# Tuning an antibody Fv against the sulfur carrier protein ThiS

Target, ThiS from Parapedobacter: MEITINQQTVSVNQGISLAAVLSDYGVQEPKGVAVAVNETVVPQKHWHAALLQPNDRLTIIKAAQGG

Starting Fv: VH: QVQLVQSGAEVKKPGASVKVSCKASGYTFTDSAIHWVRQAPGQGLEWMGYILPKMDYTNYHQNFKDRVTMTRDTSISTAYMELSRLRSDDTAVYYCAREDLSGKQTYAKDPWGQGTTVTVSS VL: DIVMSQSPSSLSASVGDRVTITCKSSQSLTSVFFNLNYLAWYQQKPGKSPKLLIYWGSTRESGVPDRFSGSGSGTDFTLTISSLQPEDFATYYCQQGWADDTFGQGTKLEIK

Folding the sequences together gives this model.
Amino acid sequence: MEITINQQTVSVNQGISLAAVLSDYGVQEPKGVAVAVNETVVPQKHWHAALLQPNDRLTIIKAAQGG
Amino acid sequence: QVQLVQSGAEVKKPGASVKVSCKASGYTFTDSAIHWVRQAPGQGLEWMGYILPKMDYTNYHQNFKDRVTMTRDTSISTAYMELSRLRSDDTAVYYCAREDLSGKQTYAKDPWGQGTTVTVSS
Amino acid sequence: DIVMSQSPSSLSASVGDRVTITCKSSQSLTSVFFNLNYLAWYQQKPGKSPKLLIYWGSTRESGVPDRFSGSGSGTDFTLTISSLQPEDFATYYCQQGWADDTFGQGTKLEIK
Repeated sequence: MEITINQQTVSVNQGISLAAVLSDYGVQEPKGVAVAVNETVVPQKHWHAALLQPNDRLTIIKAAQGG
Repeated sequence: QVQLVQSGAEVKKPGASVKVSCKASGYTFTDSAIHWVRQAPGQGLEWMGYILPKMDYTNYHQNFKDRVTMTRDTSISTAYMELSRLRSDDTAVYYCAREDLSGKQTYAKDPWGQGTTVTVSS
Repeated sequence: DIVMSQSPSSLSASVGDRVTITCKSSQSLTSVFFNLNYLAWYQQKPGKSPKLLIYWGSTRESGVPDRFSGSGSGTDFTLTISSLQPEDFATYYCQQGWADDTFGQGTKLEIK
């Protein structure tokens, strides 16, 4: 299925979790990372349970800029 | 109008198991997480874990993962928490609590069930 | 787990007093980019279940009196009761909602 990560279209396995996408995107540690799915922020405690759907839009922010 | 109604008080012996029910009403059961939180006499709140009824996903706190099982029956909008191999320090009030996952997610727990007192004594 | 530390553990106050309860977390609960604080406050009266007062650090839940306010960011958060009422004698808990939930140890507010 296709999703968007920071406005870039990527192909992922059907039913992939948000946690798995973040790992594949290079997020190894959750500290200082924020993520939204379709403009709704998902707290870290729900990353493993949040299953992505076709055409979901992800915004991933790494806190290297102090956030 | 949103309510969580729990099963009644239980008295158990060490080594037994207890299963507490939490019946939800006034909202779409599958749009929320159900958390389980316990409170020993005179103590604070201790988070045990949650279940997502929509996909039967569970997340248990490390301290309970070997002894707790959380389940649900979506046909009757009911969540369950079972704690096995009970010991006297499991004596507590056990609460279920809703975390609304629809719309803007607040991560907060509202409402809470009325609590279920579980007493473990020899 | 994210450790939540409340202060004070207990206090005595009179009706009409302004009271302040603080909560400190072992890591920041603030997302600056999304402008969110992952901190909630609860009230628990003896023999009753907890009741949500504040979420997102400062947003009052519907039906909660205006005398309750939340403030703070980062690792430091405050619950303030501006004019204490007889029904406010309870134990208050903070909760972080970013990682697996943890609660502060509670602050017992007693009548003087």

The site centres on a target loop from T40 to H46 and the helical residues W47 to A49, with L51 and the strand residues A34, A36 and I61 alongside. Binder residues carry H: for the heavy chain or L: for the light chain, and are numbered sequentially along each chain. Target residues have no prefix, so H46 is a target histidine.

All structures and outcomes here are computed predictions, not measurements. Each candidate is built on and compared with the best design so far, called the template.

## 1. H:Y50H

Q: What happens when histidine replaces this CDR-H2 tyrosine?

A: The candidate ranks far worse. H:Y50 hydrogen-bonds to H46 and the backbone of K45, and also rests against H46. The shorter histidine probably cannot span the same distance, though the candidate has no reliable pose in which to check.

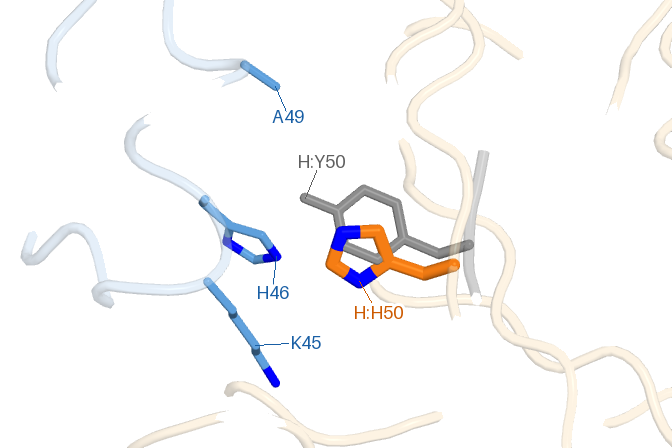
H:Y50H is shown with the old side chain in gray, the new one in orange, and target K45, H46 and A49 in blue. Each close-up shows one of several predicted models, with close polar atoms joined by dashes; the text counts only contacts that most of the models share.

## 2. H:M55Y and L:F33I

Q: How do a tyrosine in CDR-H2 and an isoleucine in CDR-L1 fare together?

A: The predicted effect is strongly negative. In the template, H:M55 lies against L51 and L:F33 against I61, both nonpolar pairings. The new complex cannot be modelled with confidence, and this candidate alone cannot assign the loss to either replacement.

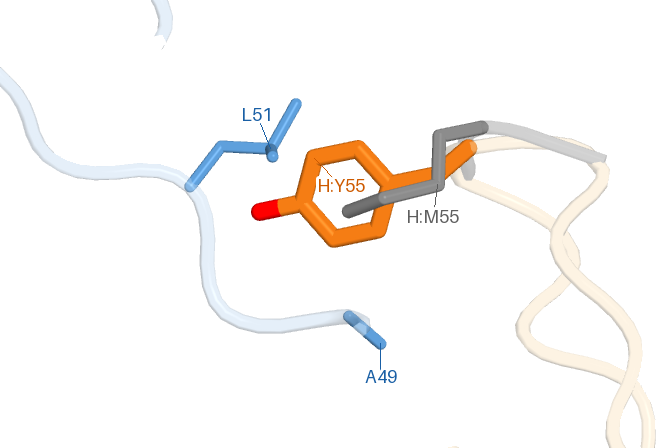
H:M55Y is laid onto the template's pose, near target A49 and L51.

## 3. L:S31V

Q: What does valine do in place of this CDR-L1 serine?

A: The modelled interaction gets much stronger, and this becomes the template. Serine only grazes A34, whereas valine packs against it, so a small nonpolar group seems to suit the alanine methyl better than a hydroxyl does. Neighbours adjust too: L:Y38 gains contact with P43, L:W98 trades W47 for V41, and L:F34 leaves A34.

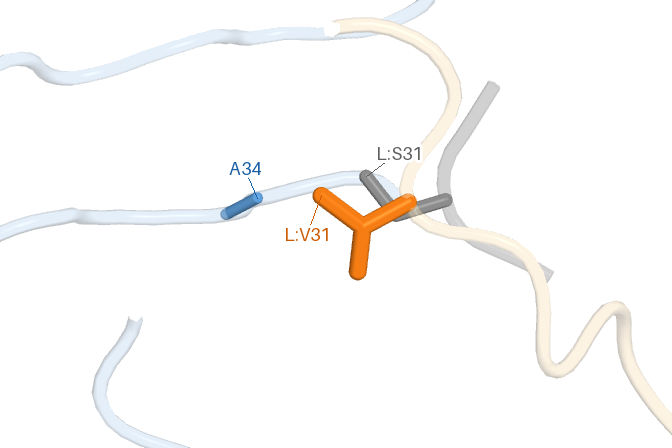
L:S31V is shown beside target A34.

## 4. L:F34L

Q: How does leucine compare with phenylalanine at this CDR-L1 position?

A: It ranks worse. The ring covers A36 and V41, while leucine reaches only V41, and L:Y38 loses its own contact with V41. The branched side chain may fit this nonpolar patch less well.

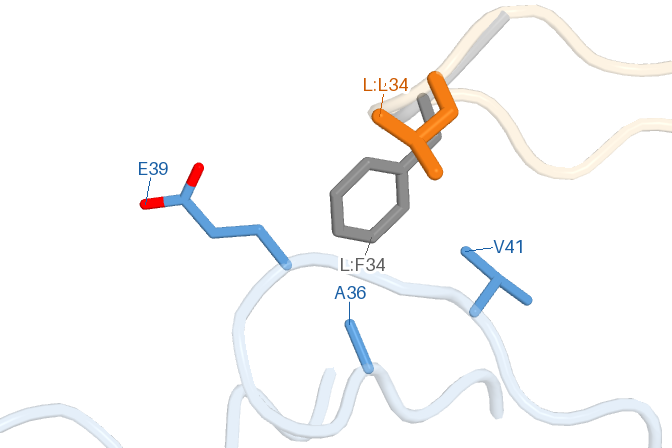
L:F34L is shown with target A36, E39 and V41.

## 5. H:E99Q

Q: What follows when this CDR-H3 acid becomes an amide?

A: The replacement is expected to reduce affinity sharply. H:E99 forms a salt bridge with K45, and both hydrogen-bonds to and leans on H46. Glutamine has nearly the same shape, which points to the lost charge as the cause, but no dependable pose emerges to confirm it.

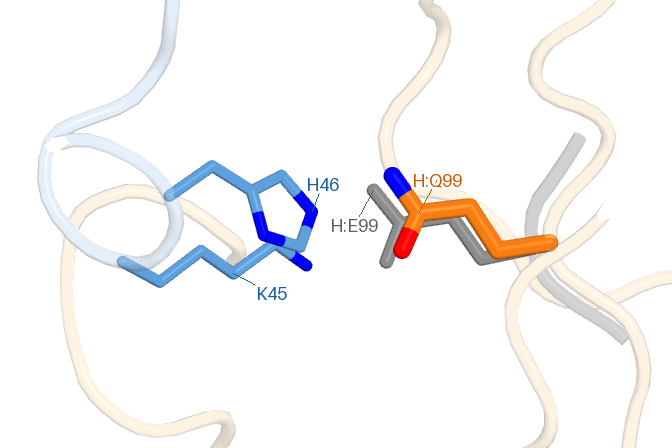
H:E99Q is laid onto the template's pose, with target K45 and H46.

## 6. H:E99D

Q: And if the same glutamate becomes aspartate?

A: This candidate also ranks far worse, and its placement on the target is uncertain. Aspartate keeps the charge but is a methylene shorter. Engaging both K45 and H46 therefore appears to take glutamate's reach as well as its charge.

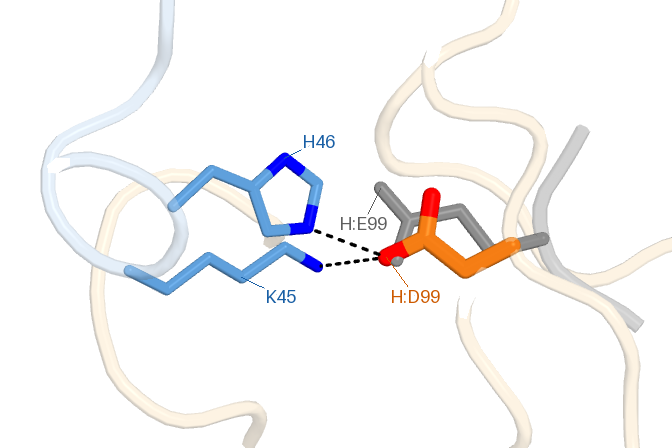
H:E99D is shown with target K45 and H46.

## 7. L:A99S

Q: What is the effect of adding a hydroxyl to this CDR-L3 alanine?

A: The modelled interaction gets much weaker. Either residue only skims Q44 and K45, although H:E99 no longer packs against H46 in the candidate. A subtle shift in the loop is possible, but the contacts do not explain so large a drop.

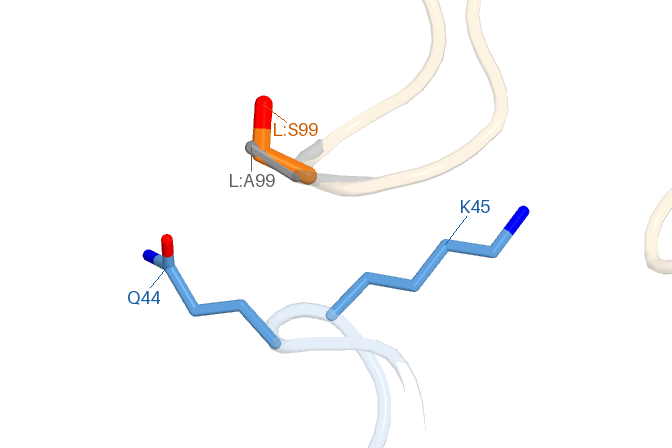
L:A99S is shown near target Q44 and K45.

## 8. L:G97S

Q: What happens when this CDR-L3 glycine becomes serine?

A: The predicted effect is large and negative. Glycine makes only faint contact with P43 and K45 in this template, while serine's backbone hydrogen-bonds to K45. H:Y107 gains a hydrogen bond to the V41 backbone and contact with P43, and H:Q105 leaves T40. These gains do not account for the result; the loop may need glycine's small size or backbone freedom.

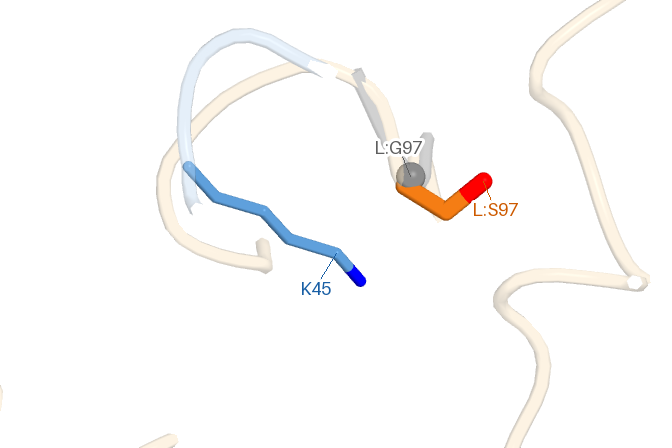
L:G97S is shown beside target K45.

## 9. H:L52Y

Q: How does tyrosine fare in place of this CDR-H2 leucine?

A: It ranks about the same, so the template stays. Both side chains merely brush A49, and the added ring and hydroxyl find no new partner.

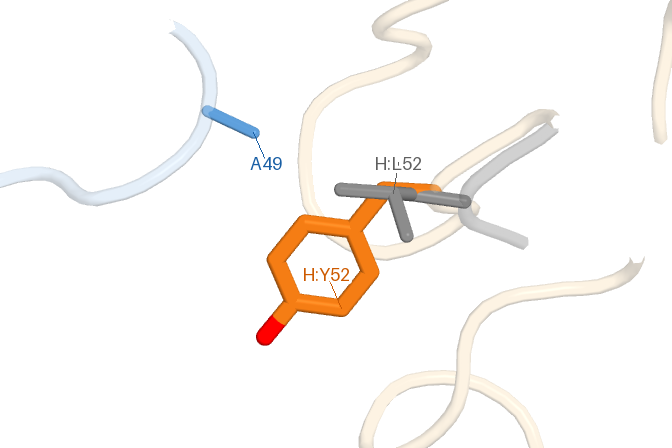
H:L52Y is shown near target A49.

## 10. L:A99K

Q: What does a long, positively charged side chain do at this CDR-L3 position?

A: It is expected to reduce affinity greatly. Lysine packs against Q44, which alanine hardly reaches, while H:Q105 loses T40. Repulsion from K45 may contribute, but neutral serine also fares badly here, so the simpler inference is that the position prefers something small and nonpolar.

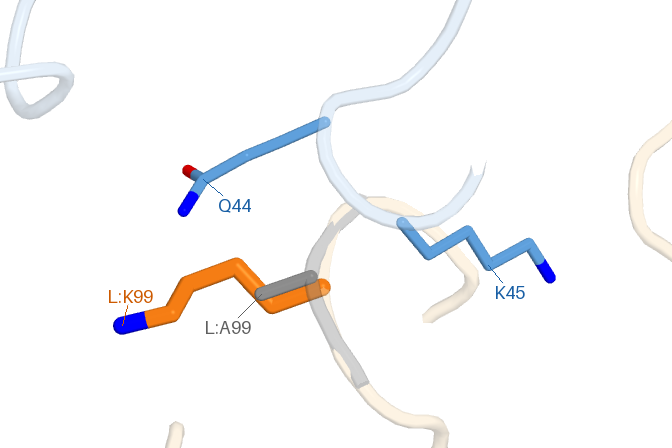
L:A99K is shown with target Q44 and K45.

## 11. H:A33Y

Q: What comes of enlarging this CDR-H1 alanine to tyrosine?

A: The predicted effect is positive, and the replacement joins the template. Alanine has no consistent contact with the target, whereas tyrosine reaches H46. Its ring plausibly fills open space around a histidine already held by H:Y50 and H:E99.

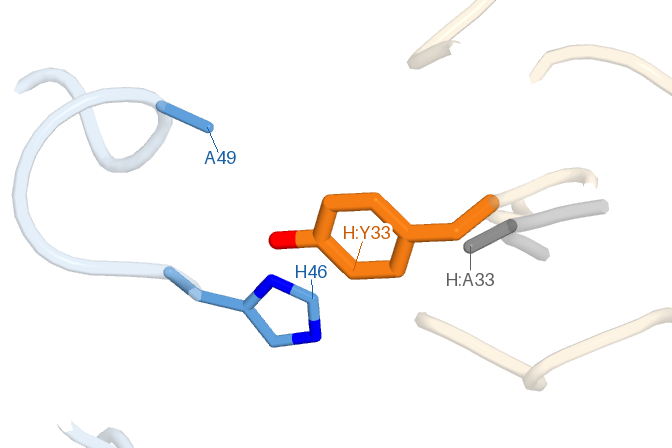
H:A33Y is shown with target H46 and A49.

## 12. L:G97T

Q: How does threonine compare with the CDR-L3 glycine?

A: It ranks worse. In the current template glycine already has a backbone hydrogen bond to K45, and threonine keeps it. H:Y107 picks up P43 and the V41 backbone, as it does with serine, while L:L36 loses V41. Both replacements at this position are consistent with a loop that accommodates a side chain poorly.

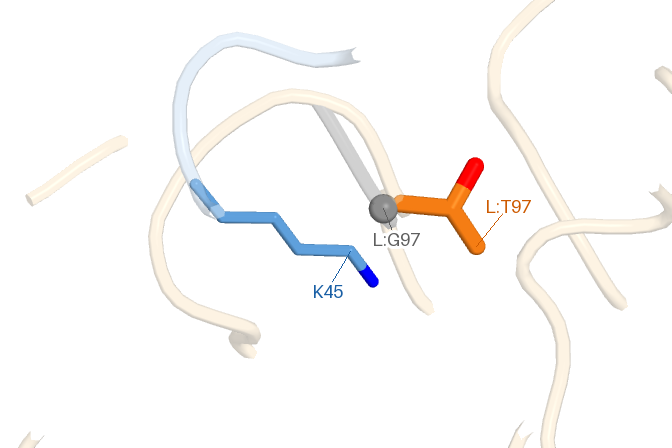
L:G97T is shown beside target K45.

## 13. H:M55T and H:K109F

Q: What results from pairing a threonine in CDR-H2 with a phenylalanine in CDR-H3?

A: The pair is expected to enhance affinity, and both replacements are carried forward. Threonine gives up most of methionine's contact with L51, and H:Y50 gains contact with A49. Phenylalanine scarcely touches K45, but it removes the positive charge that H:K109 holds close to that lysine. Relief of repulsion is a reasonable explanation, although neither replacement is tested alone.

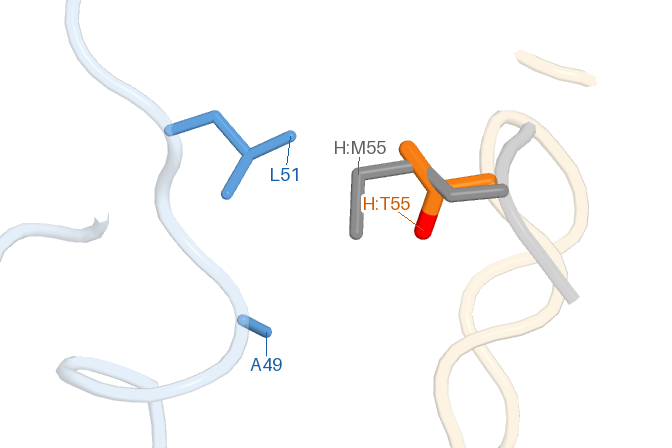
H:M55T is shown with target A49 and L51.

## 14. L:V32S

Q: What happens when this CDR-L1 valine becomes serine?

A: The predicted effect is neutral, and valine is kept. Neither residue is in steady contact with the target, which probably explains why the change in polarity matters so little.

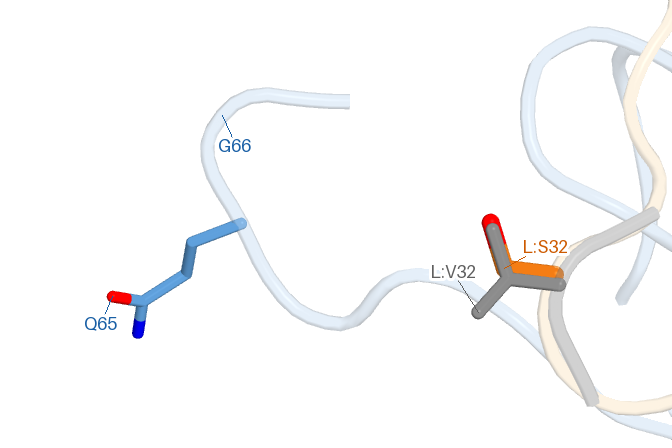
L:V32S is shown with target Q65 and G66.

## 15. L:D100P

Q: How does proline fare in place of this CDR-L3 aspartate?

A: The candidate ranks about level with the template and is not adopted. Aspartate has only a glancing contact with K45, while the proline ring rests against it. This acid forms no salt bridge with K45, so there may be little to lose.

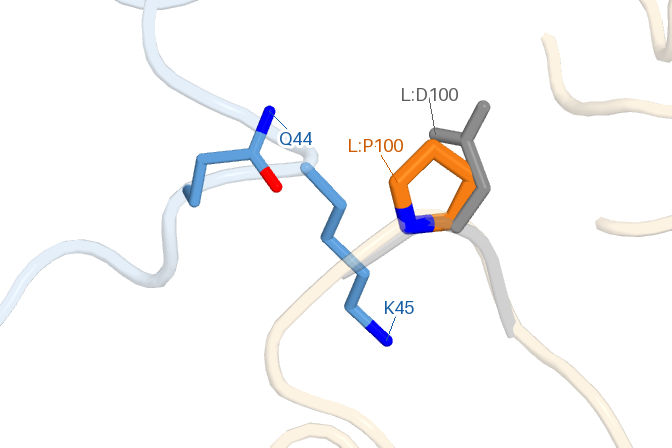
L:D100P is shown near target Q44 and K45.

## 16. L:F33I

Q: What does this CDR-L1 replacement do on its own?

A: The modelled interaction is essentially unchanged, and the template stands. Isoleucine preserves the packing against I61. L:S28 gains hydrogen bonds with Q65 and G66 and packs against G66, with no net benefit. This makes H:M55Y the likelier cause of the loss in candidate 2, though the templates differ.

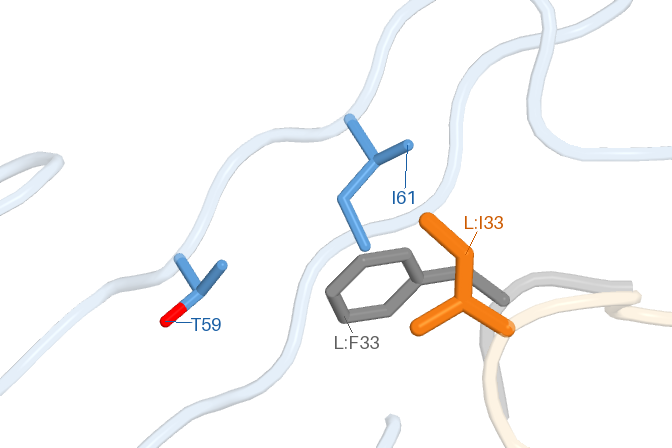
L:F33I is shown with target T59 and I61.

## 17. L:Y38L

Q: What follows when leucine replaces this CDR-L1 tyrosine?

A: Little change in affinity is expected, so tyrosine stays. Both side chains sit against P43. H:Y107 exchanges its backbone hydrogen bond to K45 for a bond to the V41 backbone and packing on V41 and P43, while L:W98 loses A34 and V41. The gains and losses may cancel.

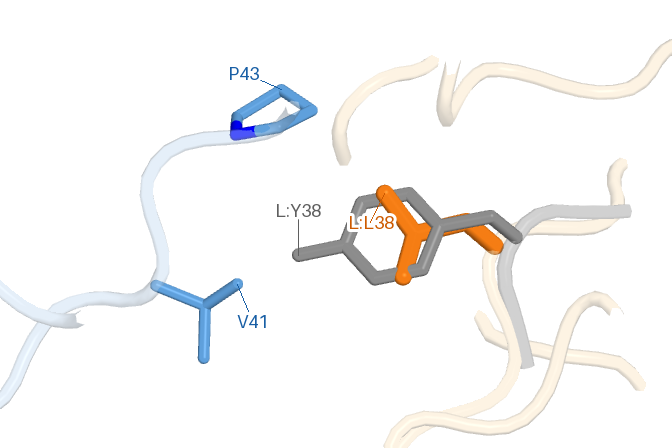
L:Y38L is shown with target V41 and P43.

## 18. L:F34M

Q: How does methionine compare with this CDR-L1 phenylalanine?

A: It ranks about the same, leaving the template as it is. Like leucine in candidate 4, methionine keeps V41 and loses A36, so losing A36 cannot by itself explain leucine's result. A flexible, unbranched chain may adapt better, or the newer template may be more tolerant.

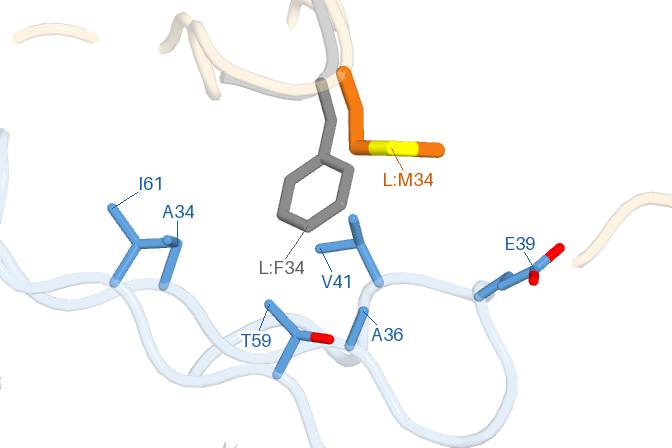
L:F34M is shown with target A34, A36, E39, V41, T59 and I61.

## The best design and what the target wants

The best design is candidate 13, which carries L:S31V, H:A33Y, H:M55T and H:K109F. It ranks far better than the start, and its interface is predicted with confidence.

Final Fv: VH: QVQLVQSGAEVKKPGASVKVSCKASGYTFTDSYIHWVRQAPGQGLEWMGYILPKTDYTNYHQNFKDRVTMTRDTSISTAYMELSRLRSDDTAVYYCAREDLSGKQTYAFDPWGQGTTVTVSS VL: DIVMSQSPSSLSASVGDRVTITCKSSQSLTVVFFNLNYLAWYQQKPGKSPKLLIYWGSTRESGVPDRFSGSGSGTDFTLTISSLQPEDFATYYCQQGWADDTFGQGTKLEIK

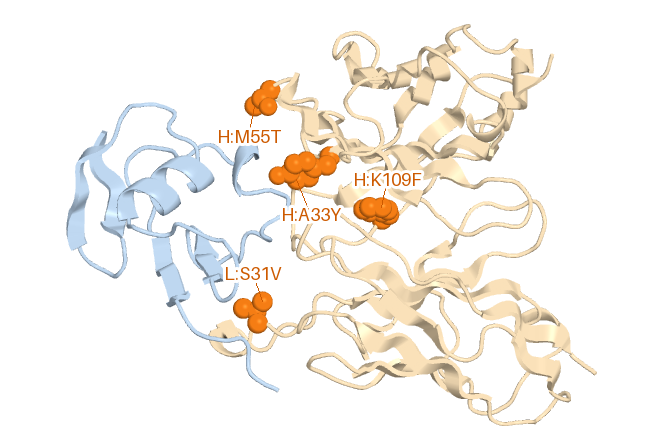
The final complex is shown with the target in pale blue, the binder in pale orange, and side chains that differ from the start as orange spheres.

The predictions favor a binder organised around K45 and H46. H:E99 and L:D101 form salt bridges with K45, while H:Y33, H:Y50 and H:E99 surround H46. Glutamate at H:99 and tyrosine at H:50 both appear to need their full length. On either side, L:W98 pairs its backbone with Q44 and K45, and H:Y57 covers H48 and A49, though neither position is varied here.

Over A34, A36, V41, P43 and I61, the predictions favor nonpolar CDR-L1 side chains. Valine is preferred to serine at L:31, even though its packing on A34 is not among the final design's main contacts. Aromatic rings seem optional in this loop, since isoleucine at L:33, methionine at L:34 and leucine at L:38 are each tolerated.

The predictions argue against shortening or neutralising H:E99, histidine at H:50, leucine at L:34, and enlarging L:G97 or L:A99, even when new contacts appear. Less certainly, because the evidence comes from paired replacements, they also disfavor a bulky ring at H:55 and a positive charge at H:109 next to K45.